A nanobody against the phosphomevalonate dehydratase small subunit-like domain

The target is the bacterial phosphomevalonate dehydratase small subunit-like domain-containing protein: MRQGILKGRGLNGGIATGEALVVKPINFFGAYMQGILSGKLSHIEDSKHDLYGKSLEGKILVFPFSIGSLAGGVSLLEAIIQGVGPKAIINTKTDGVLLAGPVFARVFYGIEVPVVDSLDGDPMKIIRNGDRLTVDGGRGTVRVHQRE

The starting binder is a nanobody: QVQLQESGGGLVMTGGSLRLSCAVSGRTDSVVAMAWFRQAPGKEREFVSGMYLKTGRTYSADSVKDRFTISRDKTKNTVYLQMNSLKPEDTAVYYCAAADSLKAYRPFAPENFAYWGQGTQVTVSS

Co-folded model of the target and the binder:
């Protein structure tokens, strides 16, 4: 049986169940720059990222930390508002500028994107692409569902 | 609880216009978004147009975005749907809905909306 529950710090509330997407650090401004200029976001546009050309829509995104841009949080917010962003976020450590995106989504739009970090097991080693997860941002828990 | 009552439906000729109203009452302080949905006979309920109430930001389905406009009168606690250039394929029961929270994936999916009106019939004739 796989380890069922990781416990850590809940940074933004909500509960989401979905498919894990485990990736290296993301620059969210770089990821969405052309879509921001045009007003319509869709896919990751950062050609140096392994998700280049892929959509985050409906995924539970697992990455160690964000990189690059002070505009990253608002870029993530816009993806969430447009319905093309992740439904939950799991980090090793969450940057406050990035966290502003999910928090503003909740406060100003009523959109819940749970965020959990500082888990008692390394999510980058325990969670694999395609794993089904339940993230509880209020409790700070991540359930990794059995694939059997 | 939140109660929603639609009005303004009816029969209209192709190319005509209608304005639907949705009166909102009850515990409205928790509502974060409102939307219009429609359901034609034999079809699934589909999203038409929606609004995030704190910011006033709107979003409409591609099929109607050039013809339908959602708006709100805060002083009357009423949300409207202005429908212009109506087509026979717009014939449906139109529902007003309210949400007190939204999931990040597909914020305007019907599953996110806890409160629904009874619907108002719009019929567009040739």

Every structure, contact and verdict on binding here is computed, and none has been measured in the laboratory. Residues are numbered sequentially along each chain as shown.

What happens when the starting nanobody takes three mutations, Arg57→Pro in the second binding loop (CDR2) and Lys103→Arg and Ala109→Ser in the third (CDR3)? Arg57 forms a salt bridge with the target's Glu78 and packs on its Ile81 and Tyr109. Lys103 forms a salt bridge with the target's Glu112, while Ala109 has no steady contact.

Predicted binding is strongly reduced, so the starting nanobody remains the best design so far. The model finds no placement reliable enough to show new contacts. Proline is small and uncharged, so it probably cannot replace arginine opposite Glu78, but the three mutations are not separated here.

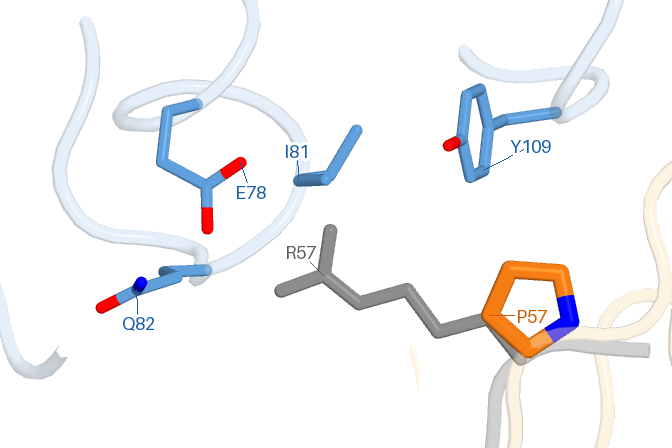
Arg57→Pro, with the old side chain in gray, the new one in orange and the target's Glu78, Ile81, Gln82 and Tyr109 in blue. The close-ups each come from a single predicted structure, whose polar contacts are dashed; the text follows the consensus of the predictions, so the two can differ.

Could a large aromatic ring serve at position 57? This variant of the starting nanobody carries Arg57→Trp, Lys54→Leu beside it in CDR2, and Ser101→Val in CDR3. Lys54 hydrogen-bonds to the backbone of the target's Val107 and packs on Phe108; Ser101 only grazes Gly110 and Glu112. Arg57 has the Glu78, Ile81 and Tyr109 contacts already described.

The variant is predicted to weaken binding by a wide margin, and the starting nanobody is kept. Its position on the target is too uncertain to read contacts from. Tryptophan offers plenty of surface but no positive charge for Glu78, which may be part of the problem.

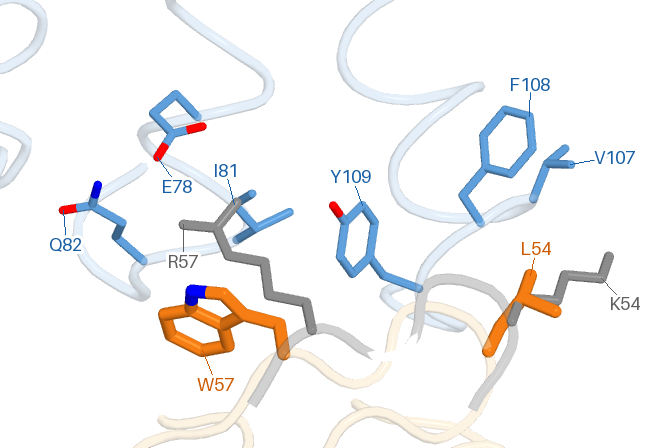
Arg57→Trp and Lys54→Leu, near the target's Glu78, Ile81, Gln82, Val107, Phe108 and Tyr109.

What if Arg57→Pro and Lys103→Arg are made on the starting nanobody, this time leaving Ala109 alone? The two original side chains hold the salt bridges to the target's Glu78 and Glu112, respectively.

Again binding is predicted to be much weaker, and the best design so far does not change. No dependable pose emerges. Because the loss persists without Ala109→Ser, that mutation is not needed to explain it. Losing the charge at position 57 remains a plausible cause, though Lys103→Arg is still present.

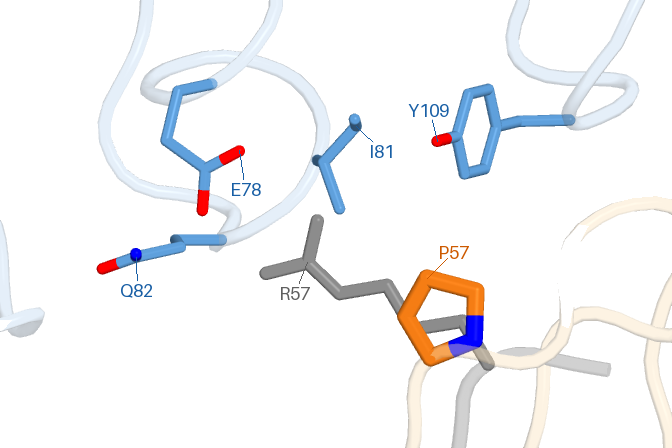
Arg57→Pro without the change at Ala109, near the target's Glu78, Ile81, Gln82 and Tyr109.

How does Arg57→Pro fare when paired with Thr55→Val, another CDR2 mutation? In the starting nanobody, Thr55 packs on the target's Phe108 and Tyr109, and Arg57 reaches Glu78, Ile81 and Tyr109.

Predicted binding is strongly reduced once more, and the starting nanobody stays in place. The model cannot settle the complex well enough to show what either new residue touches. The missing positive charge near Glu78 is again a reasonable suspect, but this pair alone cannot assign the blame.

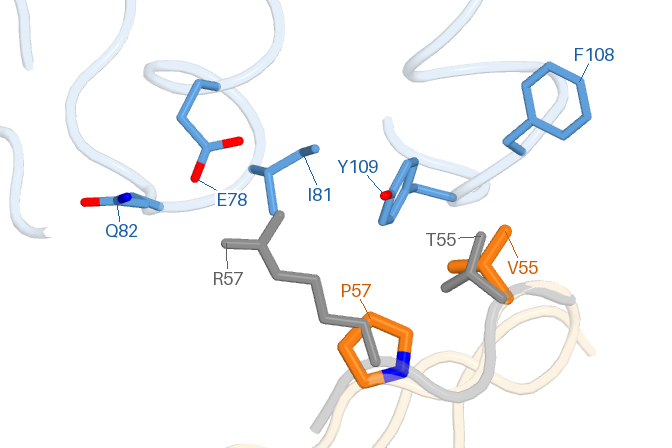
Arg57→Pro and Thr55→Val, near the target's Glu78, Ile81, Gln82, Phe108 and Tyr109.

What if CDR2 keeps Arg57 and becomes greasier around it, through Tyr52→Phe, Lys54→Ile and Thr55→Val? Tyr52 hydrogen-bonds to the backbone of the target's Ile81 and packs on Ile81, Tyr109 and Ile111. Lys54 hydrogen-bonds to the backbone of Val107 and packs on Phe108. Thr55 packs on Phe108 and Tyr109.

This variant is predicted to strengthen binding, and it becomes the best design so far, carrying all three mutations forward. Phe52, Ile54 and Val55 keep the packing of the residues they replace, while the two side-chain hydrogen bonds disappear. In CDR3, Arg106 gains a salt bridge with the target's Glu57. Nonpolar side chains probably suit the largely nonpolar surface here, although the share owed to each mutation is unknown.

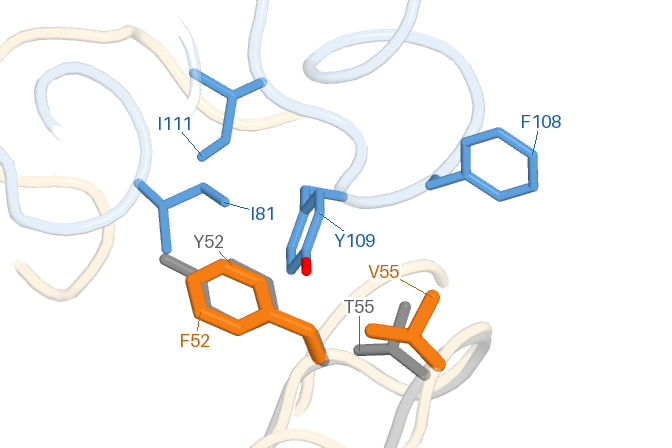
Tyr52→Phe and Thr55→Val, near the target's Ile81, Phe108, Tyr109 and Ile111.

Can position 55 take something larger still? The next variant has Val55→Phe, together with Leu102→Asn in CDR3. Val55 packs on the target's Phe108 and Tyr109. Leu102 packs on Ile111, and its backbone hydrogen-bonds with the backbones of Gly110 and Glu112.

Predicted binding is far poorer, so Val55 and Leu102 are retained. No trustworthy contacts can be given for the replacements. Phenylalanine may be too bulky for the space valine fills, and asparagine is a polar substitute for a greasy leucine; either could contribute.

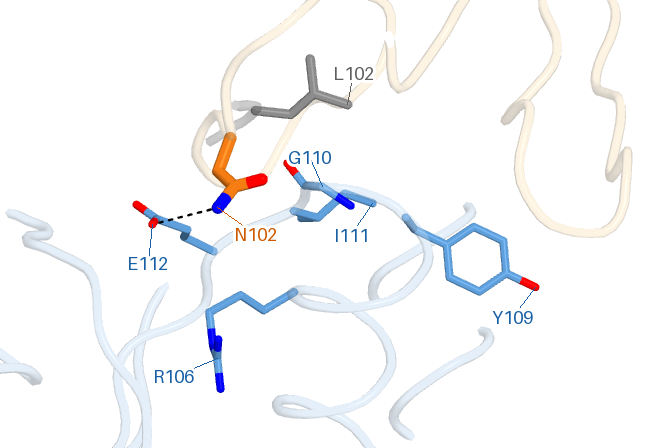
Leu102→Asn, near the target's Arg106, Tyr109, Gly110, Ile111 and Glu112.

And if polar residues go in at both Ile54 and Leu102, as Ile54→Asn and Leu102→Ser? Ile54 packs on the target's Phe108, while Leu102 packs on Ile111 and pairs through its backbone with Gly110 and Glu112.

The variant is predicted to weaken binding severely, leaving the best design so far as it was. Its modelled placement is not dependable. Both mutations swap a nonpolar side chain for a smaller or more polar one beside nonpolar target residues, which likely costs packing, but their effects cannot be told apart.

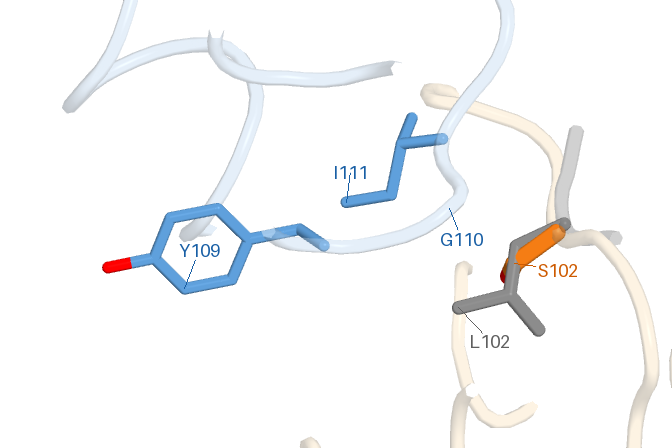
Leu102→Ser, near the target's Tyr109, Gly110 and Ile111.

Does a close relative of valine work at position 55? Here Val55→Ile is combined with Lys103→Arg and Arg106→Ala in CDR3. Val55 packs on the target's Phe108 and Tyr109, Lys103 forms a salt bridge with Glu112, and Arg106 forms one with Glu57.

Predicted binding is greatly reduced, and none of the three mutations is kept. Ile55 now packs only on Tyr109, Arg103 merely grazes Ile111 and Glu112, and Ala106 has no steady contact. Alanine is too short and uncharged to replace Arg106's salt bridge, one likely loss among several.

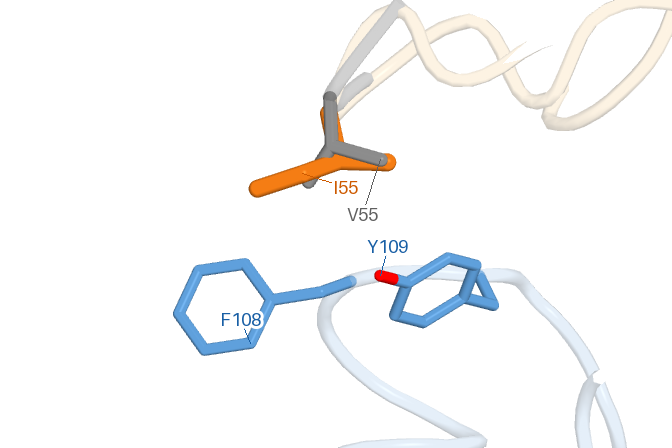
Val55→Ile, near the target's Phe108 and Tyr109.

What about phenylalanine at position 57, with Ala104→Tyr and Arg106→Ile in CDR3? Arg57 holds Glu78 and packs on Ile81 and Tyr109, Ala104 packs on the target's Lys87, and Arg106 pairs with Glu57.

This variant is predicted to bind much more weakly, so the best design so far stands. The model offers no convincing arrangement. Two positive charges facing acidic target residues are gone, which may explain part of the drop; the effect of Tyr104 is unresolved.

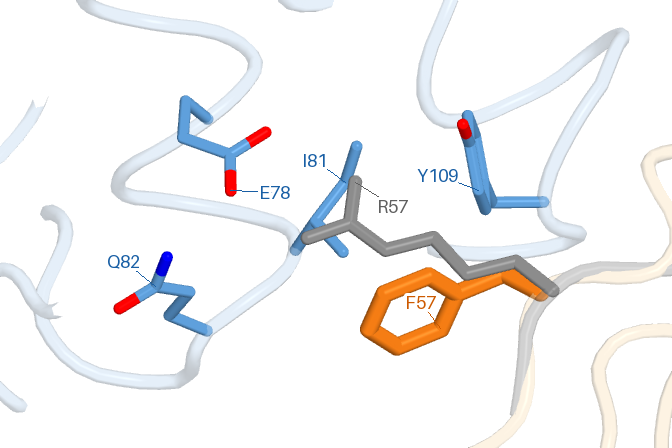
Arg57→Phe, laid onto the earlier design's pose, near the target's Glu78, Ile81, Gln82 and Tyr109.

Might histidine do at position 57, alongside Val32→Thr in the first loop (CDR1) and Ile54→Leu? Val32 packs on the target's Gly110 and Ile54 on Phe108, while Arg57 makes its usual contacts with Glu78, Ile81 and Tyr109.

Predicted binding is strongly reduced, and the previous residues stay. Thr32 and Leu54 keep their predecessors' packing, but His57 packs only on Tyr109, losing both Ile81 and the Glu78 salt bridge. Histidine is shorter than arginine and often uncharged, so it is probably a poor stand-in.

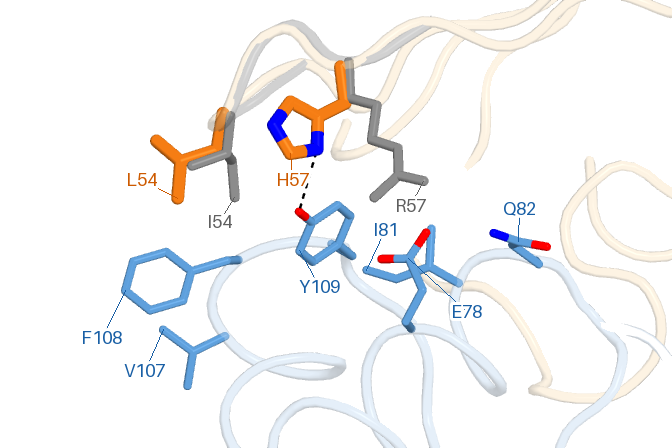
Arg57→His and Ile54→Leu, near the target's Glu78, Ile81, Gln82, Val107, Phe108 and Tyr109.

With CDR2 now greasier, how is Arg57→Pro received, here joined by Pro107→Ala in CDR3? Pro107 packs on the target's Gly83 and Ile111, and Arg57 still links to Glu78.

Binding is again predicted to be far weaker, and the best design so far is unchanged. The contacts cannot be read with confidence. Proline's lack of charge fits the loss, while alanine's smaller surface at position 107 may add to it.

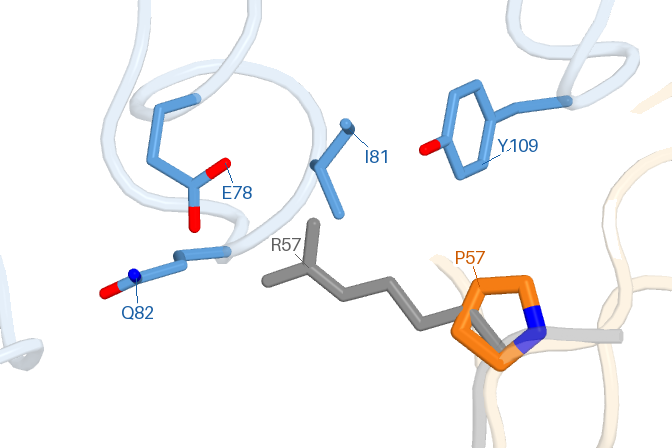
Arg57→Pro in the improved background, near the target's Glu78, Ile81, Gln82 and Tyr109.

What follows from trimming two tyrosines, through Tyr59→Thr in CDR2 and Tyr105→Gln in CDR3? Tyr59 packs on the target's Ile81. Tyr105 packs on Glu57, Gly58 and Lys87.

Predicted binding is improved, and both mutations carry forward in a new best design so far. Surprisingly, the contacts shrink: Thr59 has no steady contact, Gln105 packs only on Gly58, and Arg106 loses its salt bridge with Glu57. The listed contacts do not explain the gain, nor show which mutation supplies it.

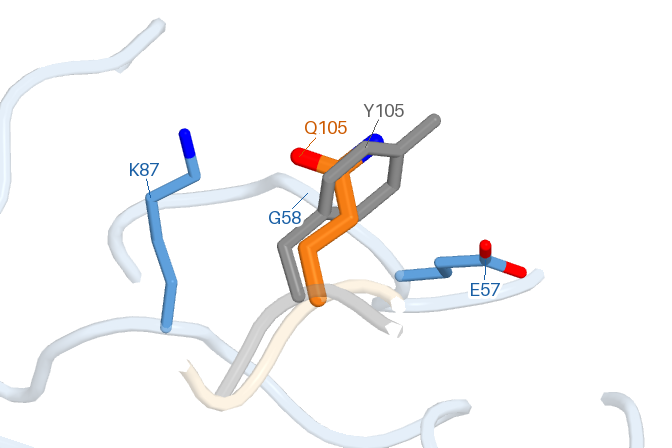
Tyr105→Gln, near the target's Glu57, Gly58 and Lys87.

Is a positive charge at position 57 enough by itself? This variant tries Arg57→Lys, along with Val55→Thr, which restores the starting residue. Arg57 has its salt bridge to Glu78 and packs on Ile81 and Tyr109; Val55 packs on Phe108 and Tyr109.

The variant is predicted to weaken binding heavily, so arginine and valine stay. Lys57 keeps the salt bridge but loses the packing, Thr55 keeps its contacts, and the unmutated Phe52 no longer packs on Ile81. Charge alone seems insufficient; arginine's larger side chain probably matters too.

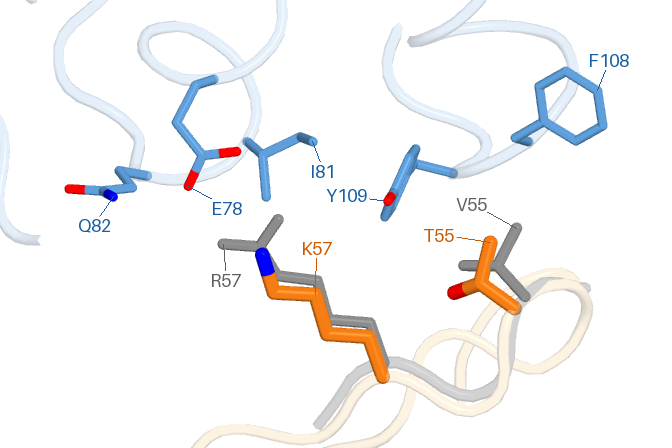
Arg57→Lys and Val55→Thr, near the target's Glu78, Ile81, Gln82, Phe108 and Tyr109.

Can tyrosine, aromatic yet able to hydrogen-bond, replace Arg57? It comes with Ile54→Leu and Ala104→Thr. Ile54 packs on the target's Phe108, Ala104 on Lys87, and Arg57 on Ile81 and Tyr109 while pairing with Glu78.

Predicted binding falls steeply, and the best design so far is retained. There is no secure pose to interpret. Tyrosine normally carries no positive charge to offer Glu78, a likely handicap, though the companions may also contribute.

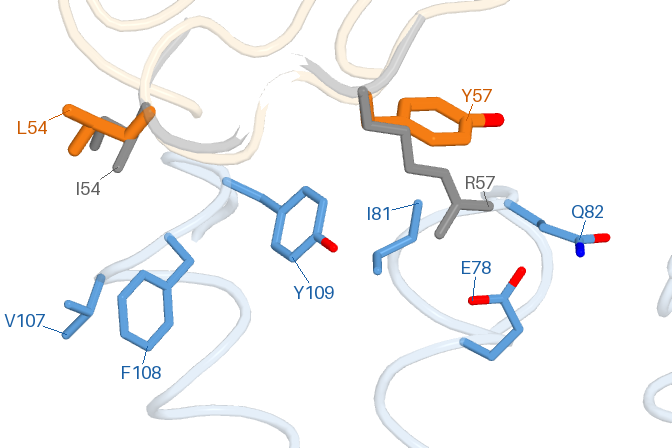
Arg57→Tyr and Ile54→Leu, laid onto the earlier design's pose, near the target's Glu78, Ile81, Gln82, Val107, Phe108 and Tyr109.

What if position 57 takes a polar but neutral residue, Arg57→Gln, while Phe52→Leu removes an aromatic ring? Phe52 packs on the target's Ile81, Tyr109 and Ile111, and Arg57 contacts Glu78, Ile81 and Tyr109.

Binding is predicted to be much reduced, and both original residues remain. The new contacts are too uncertain to describe. Glutamine cannot form a salt bridge with Glu78, and leucine lacks phenylalanine's flat ring; either difference may matter.

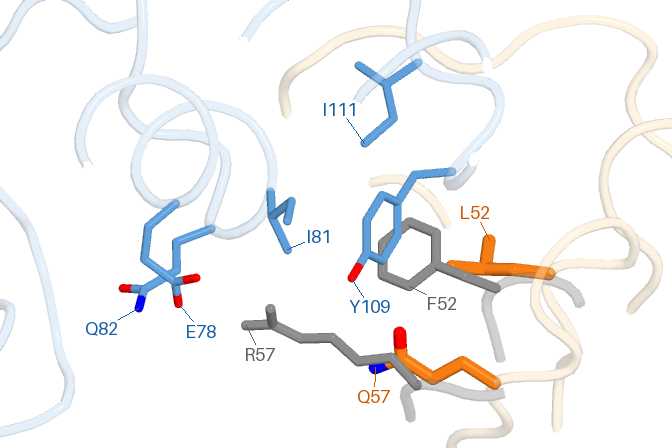
Arg57→Gln and Phe52→Leu, near the target's Glu78, Ile81, Gln82, Tyr109 and Ile111.

What does Arg106→Tyr in CDR3 do, accompanied by Thr59→His and Ala114→Asp? Arg106 now only skims the target's Glu57 and Gly83, and neither Thr59 nor Ala114 has a steady contact.

The variant is predicted to strengthen binding and becomes the best design so far, with all three mutations carried forward. Tyr106 hydrogen-bonds to Glu57 and packs on Glu57 and Gly83, while His59 and Asp114 still touch nothing steadily. Nearby, Gln105 gains packing on Glu57 and a hydrogen bond to the backbone of Gly58. Lys103 exchanges its salt bridge for packing on Glu112, and Ala104 leaves Lys87. Tyrosine's mix of ring and polar group probably helps, though the other two mutations cannot be ruled out.

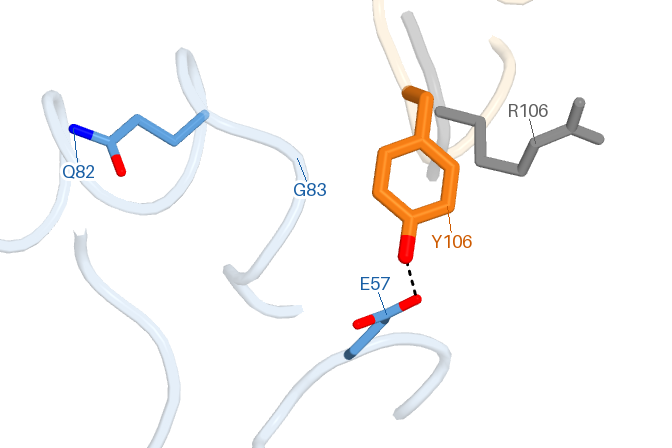
Arg106→Tyr, near the target's Glu57, Gln82 and Gly83.

And if tyrosine returns at position 105, as Gln105→Tyr, with Val32→Tyr and Phe52→Val? Gln105 packs on the target's Glu57 and Gly83 and hydrogen-bonds to the backbones of Gly58, Gly83 and Gly85. Val32 packs on Gly110, and Phe52 on Ile81, Tyr109 and Ile111.

Predicted binding is strongly reduced, and the three mutations are dropped. No firm new contacts can be read. Tyrosine is bulkier than glutamine and lacks its amide, so it may not preserve that hydrogen bonding; the smaller Val52 may also cost packing.

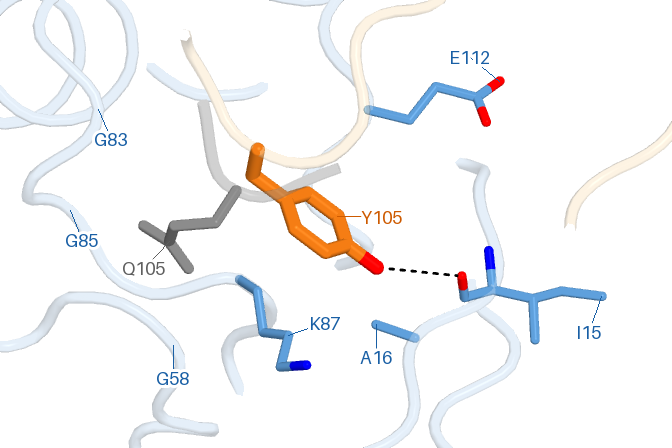
Gln105→Tyr, near the target's Ile15, Ala16, Gly58, Gly83, Gly85, Lys87 and Glu112.

Which design is best overall? It is the variant that brought in His59, Tyr106 and Asp114, built on the earlier Phe52, Ile54, Val55 and Gln105. Its binding is predicted to be far stronger than the starting nanobody's: QVQLQESGGGLVMTGGSLRLSCAVSGRTDSVVAMAWFRQAPGKEREFVSGMFLIVGRTHSADSVKDRFTISRDKTKNTVYLQMNSLKPEDTAVYYCAAADSLKAQYPFAPENFDYWGQGTQVTVSS

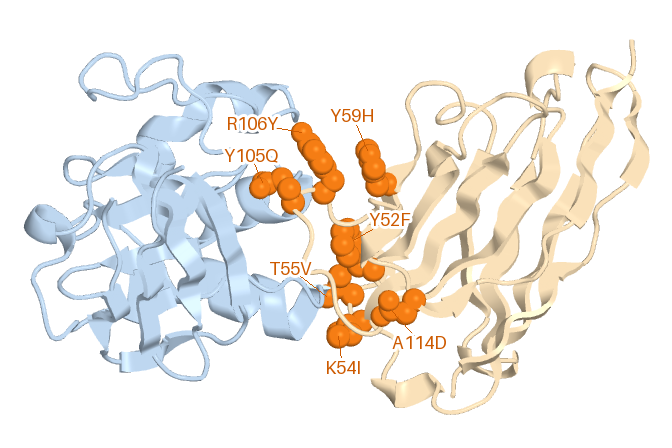
The whole final complex, with the target in pale blue, the binder in pale orange and the side chains that differ from the start as orange spheres.

What, then, does this target want from a binder? The predictions most consistently favor arginine at position 57, where it combines a positive charge for Glu78 with packing on Ile81 and Tyr109. Proline, aromatic residues, histidine, glutamine and even lysine all appear in much weaker variants, though always with companions.

Around it, the predictions favor phenylalanine at 52, isoleucine at 54 and valine at 55, against Ile81, Phe108, Tyr109 and Ile111. Those three arrived together, so their separate value is unknown. Variants with other residues there did poorly, but never with one mutation alone. In CDR3, keeping Leu102 is the cautious choice, since both polar replacements came with large predicted losses.

Near Glu57 and the glycines at 58, 83 and 85, glutamine at 105 and tyrosine at 106 look favorable, offering hydrogen bonds and compact packing. A salt bridge is not essential everywhere: the best design loses the one from Lys103 to Glu112, yet its predicted binding improves. Changes at 59 and 114 make no steady contacts, so their role remains open. The patterns to avoid are giving up Arg57 and placing polar side chains where the binder meets the target's greasy surface.